# Design review: a minibinder for a bacterial endonuclease

Target endonuclease: MATRDWHLYLIRTDNGTLYTGITTDVERRLAEHQQGGRLAARYLRANLPVELVYSVAIGSRSLATRLEWAVKQLPKSHKEAIVSQSPDSEALRALLKIPADSNAG

Starting binder: GPTVEELMTDEERRLFARTKRNRERQFRRLVRLREAGASKAEVADAEAKLIFAADDVVGFKKDVRRERAEEAAAQ

The predicted pose of the binder on its target:
């Protein structure tokens, strides 16, 4: 019964940039980033290669939004640690010290 | 037909506003880094993040249209 489960994900580019997002459909969102769109090609570089390096099912939109904010604030080295450790939802929350009782949502 | 924004729920409008705000934030970060003479690596990082933030704005709108179409088909 997880048709509207939100996922947190990280993608990495050829130049090593990590980008954090949330979505209900990781495969579709990745494909959209891989396409790059006209804005991506117009602005800097055509077809910047991207790879999905981490994803985890979170559940509610509210919790996923909170975790997304926390991960976006991390320095790159901490984001790389998340990629290498590949934590599940509970471990990710523990890493970020996000209380399970935020109950938004 | 209706604009995608007219199709959004209140929750979707709030999330969309945050998505647009993130794109604006990444743009301002890029401008600041360029004006400060930041390294090529820092500038490239900011450029990539702006690209992905722009992708998120477009993707969000596509997601809304898709969800509305799916809801209509399930009726």
């Amino acid at each position: 019964m997880a048709t509207r489960d939100w996922h947190l994900y990280l993608i990495r580019t050829d130049n090593g940039t990590l980008y954090t997002g949330i979505t209900t459909d990781v495969e579709r969102r990745l494909a959209e980033h891989q396409q790059g769109g006209r804005l991506a090609a117009r602005y800097l570089r055509a077809n910047l290669p991207v790879e999905l390096v981490y994803s985890v099912a979170i559940g509610s939109r509210s919790l996923a939004t909170r975790l997304e904010w926390a991960v976006k604030q991390l320095p790159k080295s901490h984001k790389e640690a998340i990629v290498s450790q590949s934590p599940d939802s509970e471990a990710l929350r523990a890493l970020l010290k996000i209380p399970a009782d935020s109950n938004a949502g | 037909g209706p604009t995608v924004e007219e199709l959004m729920t209140d929750e979707e409008r709030r999330l969309f506003a945050r998505t647009k705000r993130n794109r604006e934030r990444q743009f301002r970060r890029l401008v600041r880094l360029r004006e400060a003479g930041a390294s090529k690596a820092e500038v490239a990082d900011a450029e990539a993040k702006l690209i992905f933030a722009a992708d998120d704005v477009v993707g969000f709108k596509k997601d809304v249209r898709r969800e509305r179409a799916e809801e209509a088909a399930a009726q």

All structures and binding effects described here are computed, not measured.

## 1. N22F

Binder Asn22, in the first helix, hydrogen-bonds to target Tyr19. With N22F, the binder is predicted to bind the target more readily. Phe22 rests against target Tyr19 and Lys72, and binder Phe60 now reaches target Arg61, though binder Asp63 loses its salt bridge to target Arg28. An aromatic ring and a lysine's hydrocarbon stem probably reward nonpolar contact more than a hydrogen bond. This variant becomes the working design.

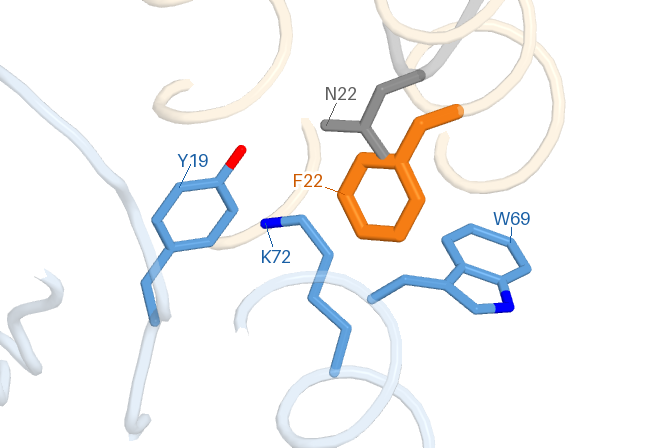
N22F beside target Tyr19, Trp69 and Lys72, with the old side chain gray, the new one orange and target residues blue. Each close-up shows one of several predicted models, with close polar atoms joined by dashes; the description keeps to bonds found in a majority of the models.

## 2. F52S/D56W

In the binder's second helix, Phe52 lies against target Ile11, Thr13, Tyr19, His33 and Val50, while Asp56 hydrogen-bonds to target Tyr19 and pairs with Arg29. F52S/D56W greatly weakens predicted binding. No reliable pose emerges. Stripping the ring from a largely nonpolar patch or replacing the acid with a bulky indole could each be responsible.

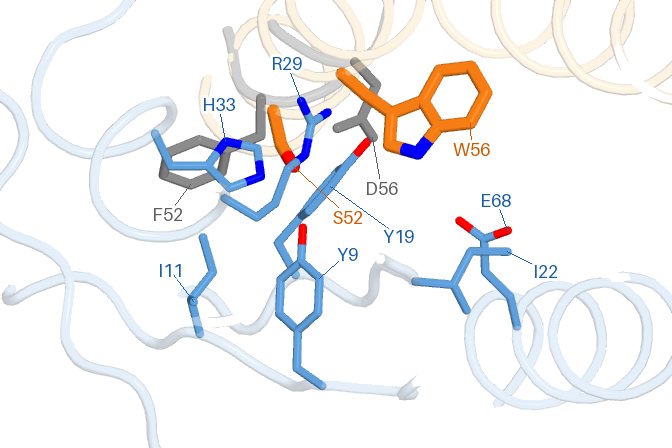
F52S/D56W near target Ile11, Tyr19, Arg29 and His33.

## 3. R18G

Binder Arg18, in the first helix, only grazes target Trp69. When R18G is modeled, the complex is strongly destabilized. The binder adopts a different pose, which so faint a contact does not explain. Glycine's flexibility may loosen the helix.

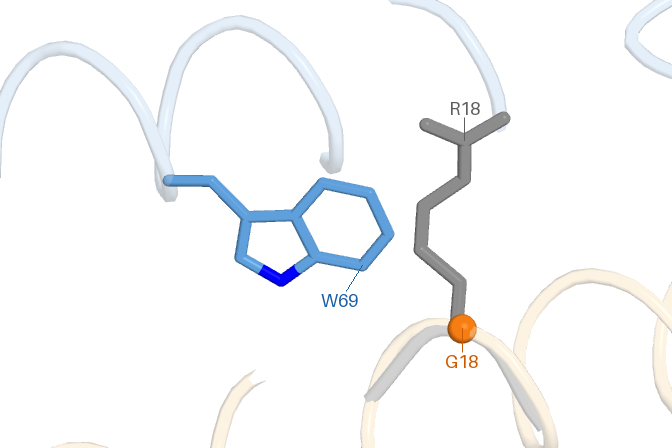
R18G next to target Trp69.

## 4. D45G/R66Q

Toward opposite ends of the second helix, binder Asp45 hydrogen-bonds to target Thr17, and binder Arg66 leans on target Arg28 and pairs with Glu32. The model suggests that D45G/R66Q severely hinders recognition. Both positions keep only glancing contacts, and binder Ala48 leaves target Thr17. New interactions, including a salt bridge from binder Lys62 to target Glu32, apparently cannot compensate, but neither edit can be blamed alone.

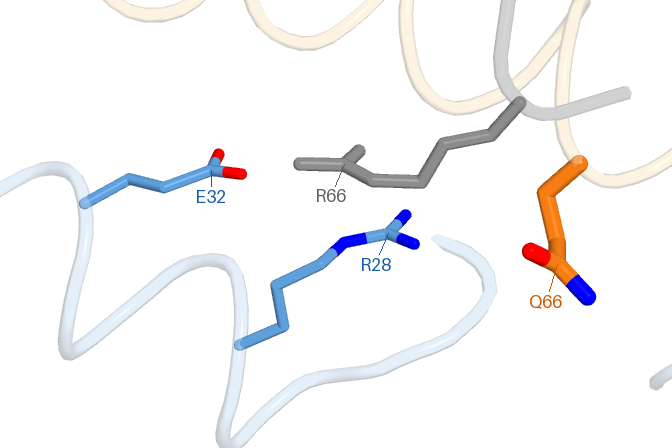
R66Q beside target Arg28 and Glu32.

## 5. Q26R/G59F

Binder Gln26 has no lasting target contact, and binder Gly59 brushes target Arg29 and Glu32. Q26R/G59F is expected to come out far behind the working design. Arg26 skims target Gln73, while Phe59 presses on target Arg29, His33, Ala40 and Ala41. The binder shifts, losing its Phe22 contacts with target Tyr19 and Lys72 and its Asp45 hydrogen bond. The added ring may wedge it out of place, although Arg26 could contribute.

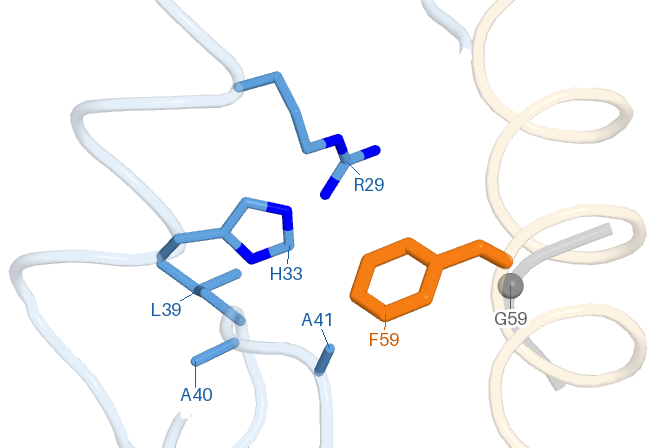
G59F among target Arg29, His33, Ala40 and Ala41.

## 6. F22E/F52L

Binder Phe22 and Phe52 both touch target Tyr19, with Phe52 also covering the patch around target Ile11. With F22E/F52L, the binder is predicted to bind much less readily. In a different pose, Glu22 meets target Trp69 and Leu52 meets target Tyr19 and Tyr43. An acid and a smaller hydrophobe probably cannot reproduce the fit of the paired rings.

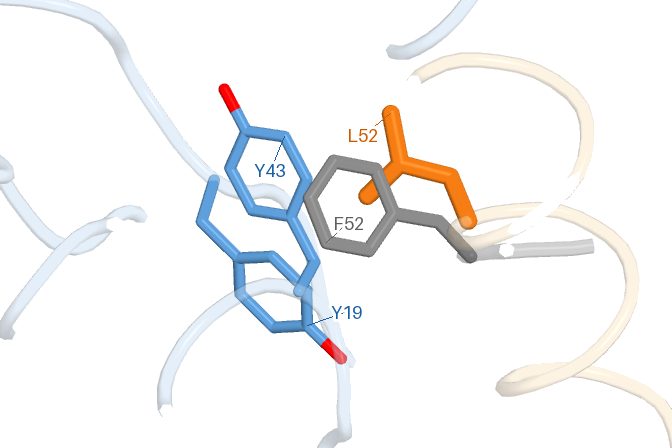
F52L with target Tyr19 and Tyr43.

## 7. D45Y/R66H

These edits again replace binder Asp45, bonded to target Thr17, and Arg66, paired with target Glu32. D45Y/R66H sharply weakens computed binding. The binder finds no convincing placement. As in variant 4, both polar links are given up together, so their separate importance remains unknown.

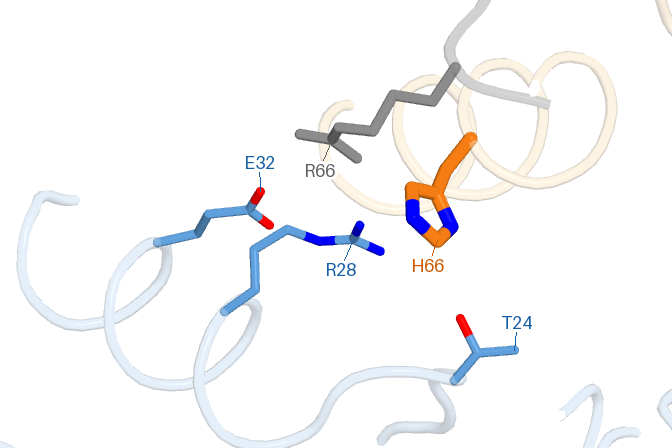
R66H near target Thr24, Arg28 and Glu32.

## 8. D56N/E67Q

Binder Asp56 forms a salt bridge with target Arg29, though it also lies near the like-charged target Glu68; binder Glu67 pairs with target Arg4. When D56N/E67Q is modeled, the complex is greatly destabilized. No dependable pose remains. Amides preserve shape but remove charge, suggesting that at least one of these salt bridges matters.

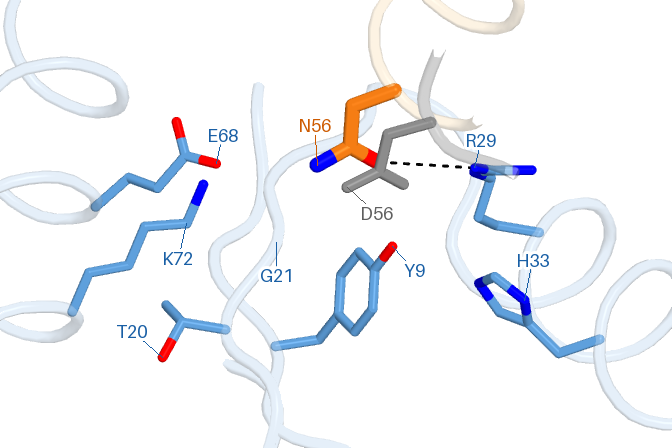
D56N near target Arg29, His33 and Glu68.

## 9. L15A/F52Y

Binder Leu15 rests on target Arg61, and binder Phe52 covers target Ile11, Tyr19 and their neighbors. The model suggests that L15A/F52Y badly impairs recognition. The pose becomes uncertain. Tyrosine's hydroxyl may fit poorly in that patch, but trimming Leu15 could also be the cause.

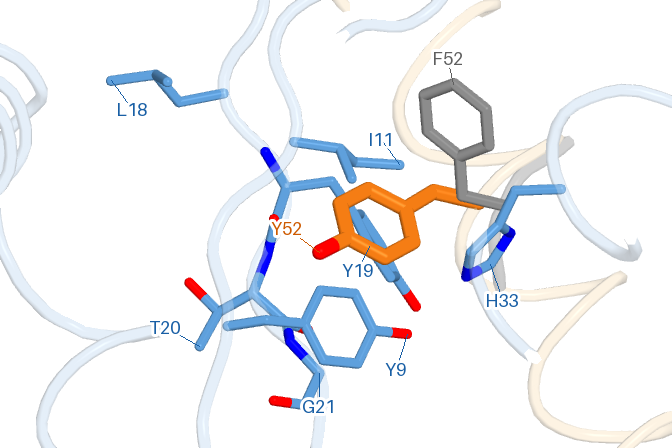
F52Y among target Tyr9, Ile11, Tyr19 and His33.

## 10. R25K

Binder Arg25, in the first helix, lies against target Trp69. R25K should come out about level with the working design in predicted binding. Lys25 makes no stable contact, but binder Arg18 settles onto the tryptophan, perhaps making up the loss. The working design keeps Arg25.

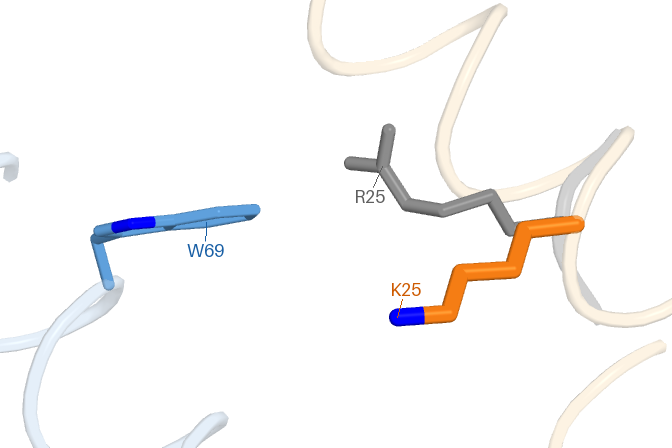
R25K beside target Trp69.

## 11. A53N

Binder Ala53 hydrogen-bonds to target Tyr19 through its backbone. With A53N, the binder is predicted to bind far less readily. Asn53 still bonds to the tyrosine, but binder Phe22 no longer lies against it. The larger, polar side chain likely crowds this junction.

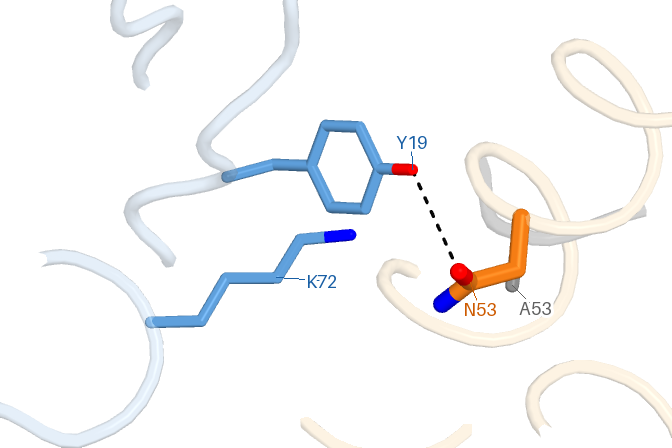
A53N with target Tyr19 and Lys72.

## 12. L15Y/G59S

Binder Leu15 touches target Arg61, while binder Gly59 sits just within reach of target Arg29 and Glu32. L15Y/G59S strengthens predicted binding. Tyr15 nestles against target Ile22, Thr65 and Glu68 and hydrogen-bonds to Glu68; Ser59 hydrogen-bonds to target Glu32. Binder Arg18 gains contact with target Trp69, while binder Asp55 and Arg66 lose their polar links to target His33 and Glu32, respectively.

Each new hydroxyl finds a carboxylate, and serine may also steady the helix, but the credit cannot be divided. Both edits join N22F in the working design.

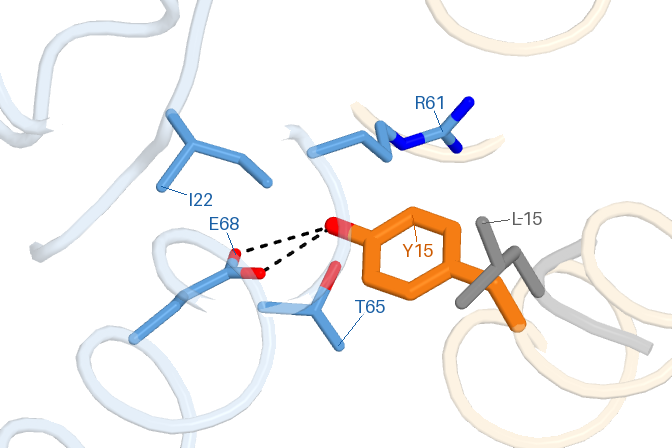
L15Y among target Ile22, Arg61, Thr65 and Glu68.

## 13. Y15L/R18G

Binder Tyr15 is bonded to target Glu68, and binder Arg18 now rests on target Trp69. When Y15L/R18G is modeled, the complex is markedly destabilized. Leu15 moves to target Arg61 and Ser62, and the pose shifts, pulling binder Phe22 off target Tyr19 and Lys72 and breaking the Asp45 hydrogen bond. Since R18G alone was very damaging, this does not isolate the value of Tyr15.

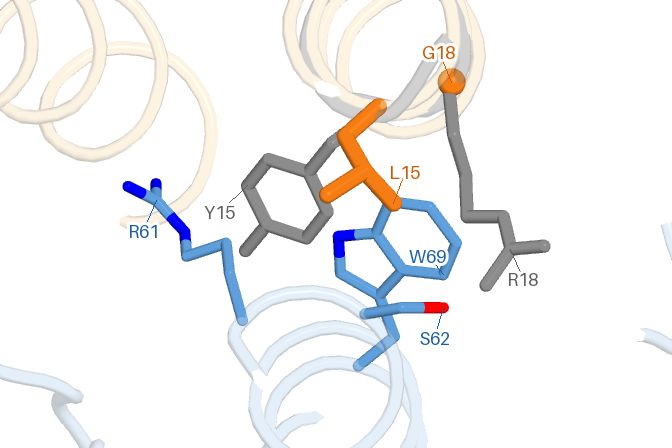
Y15L/R18G with target Arg61, Ser62 and Trp69.

## 14. D45E/A48H

Binder Asp45 and Ala48 both contact target Thr17, the aspartate through a hydrogen bond. The model suggests that D45E/A48H hinders recognition. His48 bonds to target Thr13 and Asn15 and touches Thr17 and Leu48. However, Glu45 touches Thr17 without bonding, and binder Glu47 leaves target Leu44. The histidine's added contacts may not repay those losses or the cost of burying a polar ring.

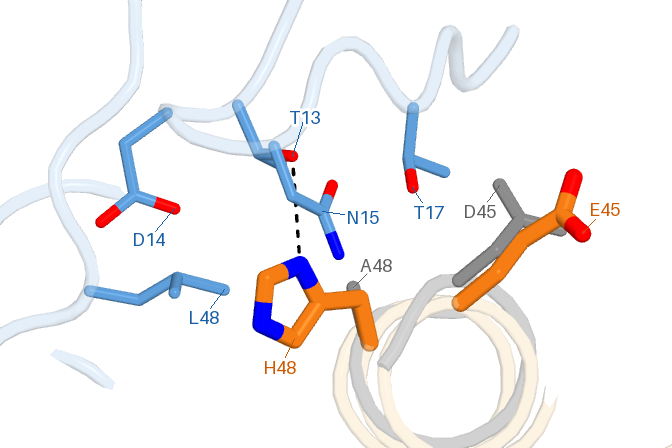
D45E/A48H near target Thr13, Asn15, Thr17 and Leu48.

## 15. E11D/F52E

Binder Glu11 only skirts target Arg61 and Ser62, whereas binder Phe52 sits on target Ile11, Thr13, Tyr19 and Val50. E11D/F52E is expected to fall far behind the working design. No credible pose is found. Placing a charge on the nonpolar patch is the likelier cause, though it is not tried alone.

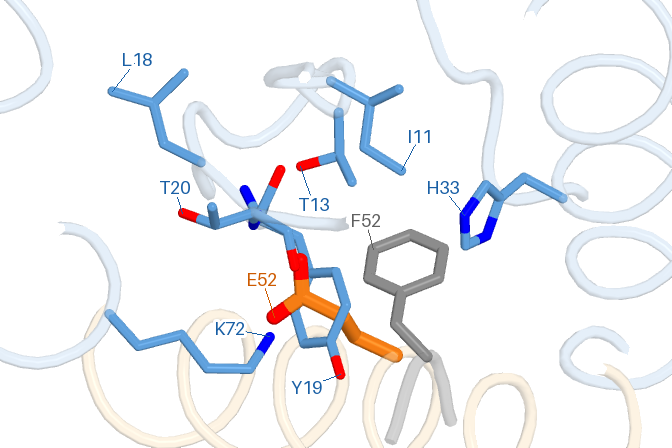
F52E near target Ile11, Thr13, Tyr19 and His33.

## 16. K49F

Binder Lys49 touches target Thr17 and lies close to the like-charged target Lys79. With K49F, the binder is predicted to bind about as before. Phe49 contacts target Thr17 and Tyr19, and binder Ile51 reaches target Leu48. The contacts do not explain why added packing and less repulsion bring no clear gain. The working design keeps Lys49.

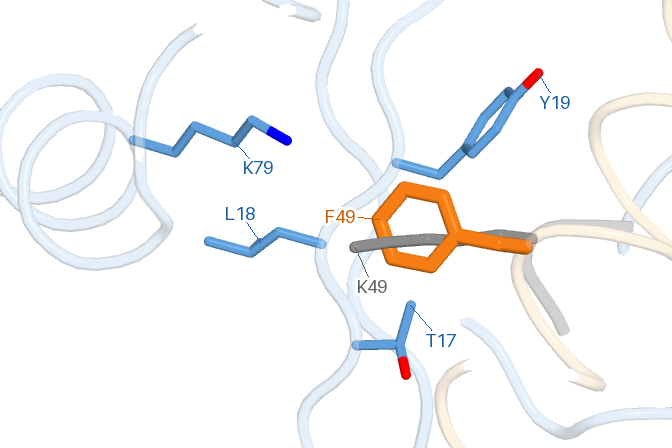
K49F beside target Thr17, Tyr19 and Lys79.

## The resulting design

The best design is variant 12, carrying L15Y/N22F/G59S. Its predicted binding is far better than the starting binder's, and its interface is modeled with confidence.

Final binder: GPTVEELMTDEERRYFARTKRFRERQFRRLVRLREAGASKAEVADAEAKLIFAADDVVSFKKDVRRERAEEAAAQ

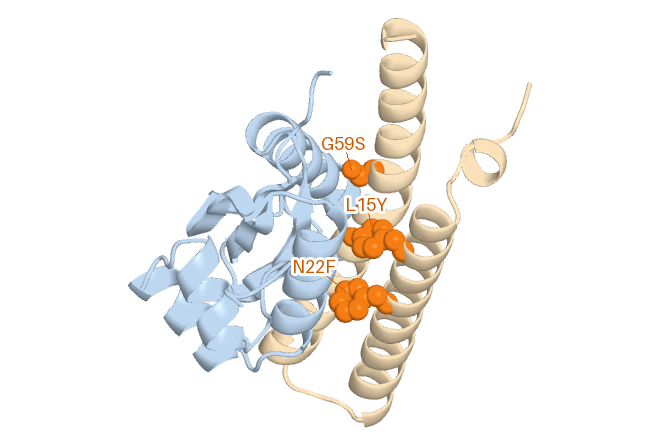
The final complex, with the target pale blue, the binder pale orange and side chains that differ from the start as orange spheres.

## What this target wants

The predictions favor a nonpolar center around target Tyr19, with phenylalanine at binder positions 22 and 52 and a small residue at 53. Phe22 is the only gain traced to a single edit. Every replacement of Phe52 fares much worse, though always alongside another edit.

Around that center, they favor binder Tyr15 and Ser59 together, offering hydroxyls to target Glu68 and Glu32. Short acids appear worth keeping at binder positions 45 and 56, facing target Thr17 and Arg29, again on evidence from paired edits. Binder Arg18 is also worth retaining beside target Trp69, while positions 25 and 49 tolerate lysine and phenylalanine, respectively.

The predictions disfavor glycine at binder position 18, asparagine at 53 and neutralizing Asp56 and Glu67 together. Bulk at 48 or 59 is suspect: those variants gain local contacts but lose established ones, and are predicted to bind worse.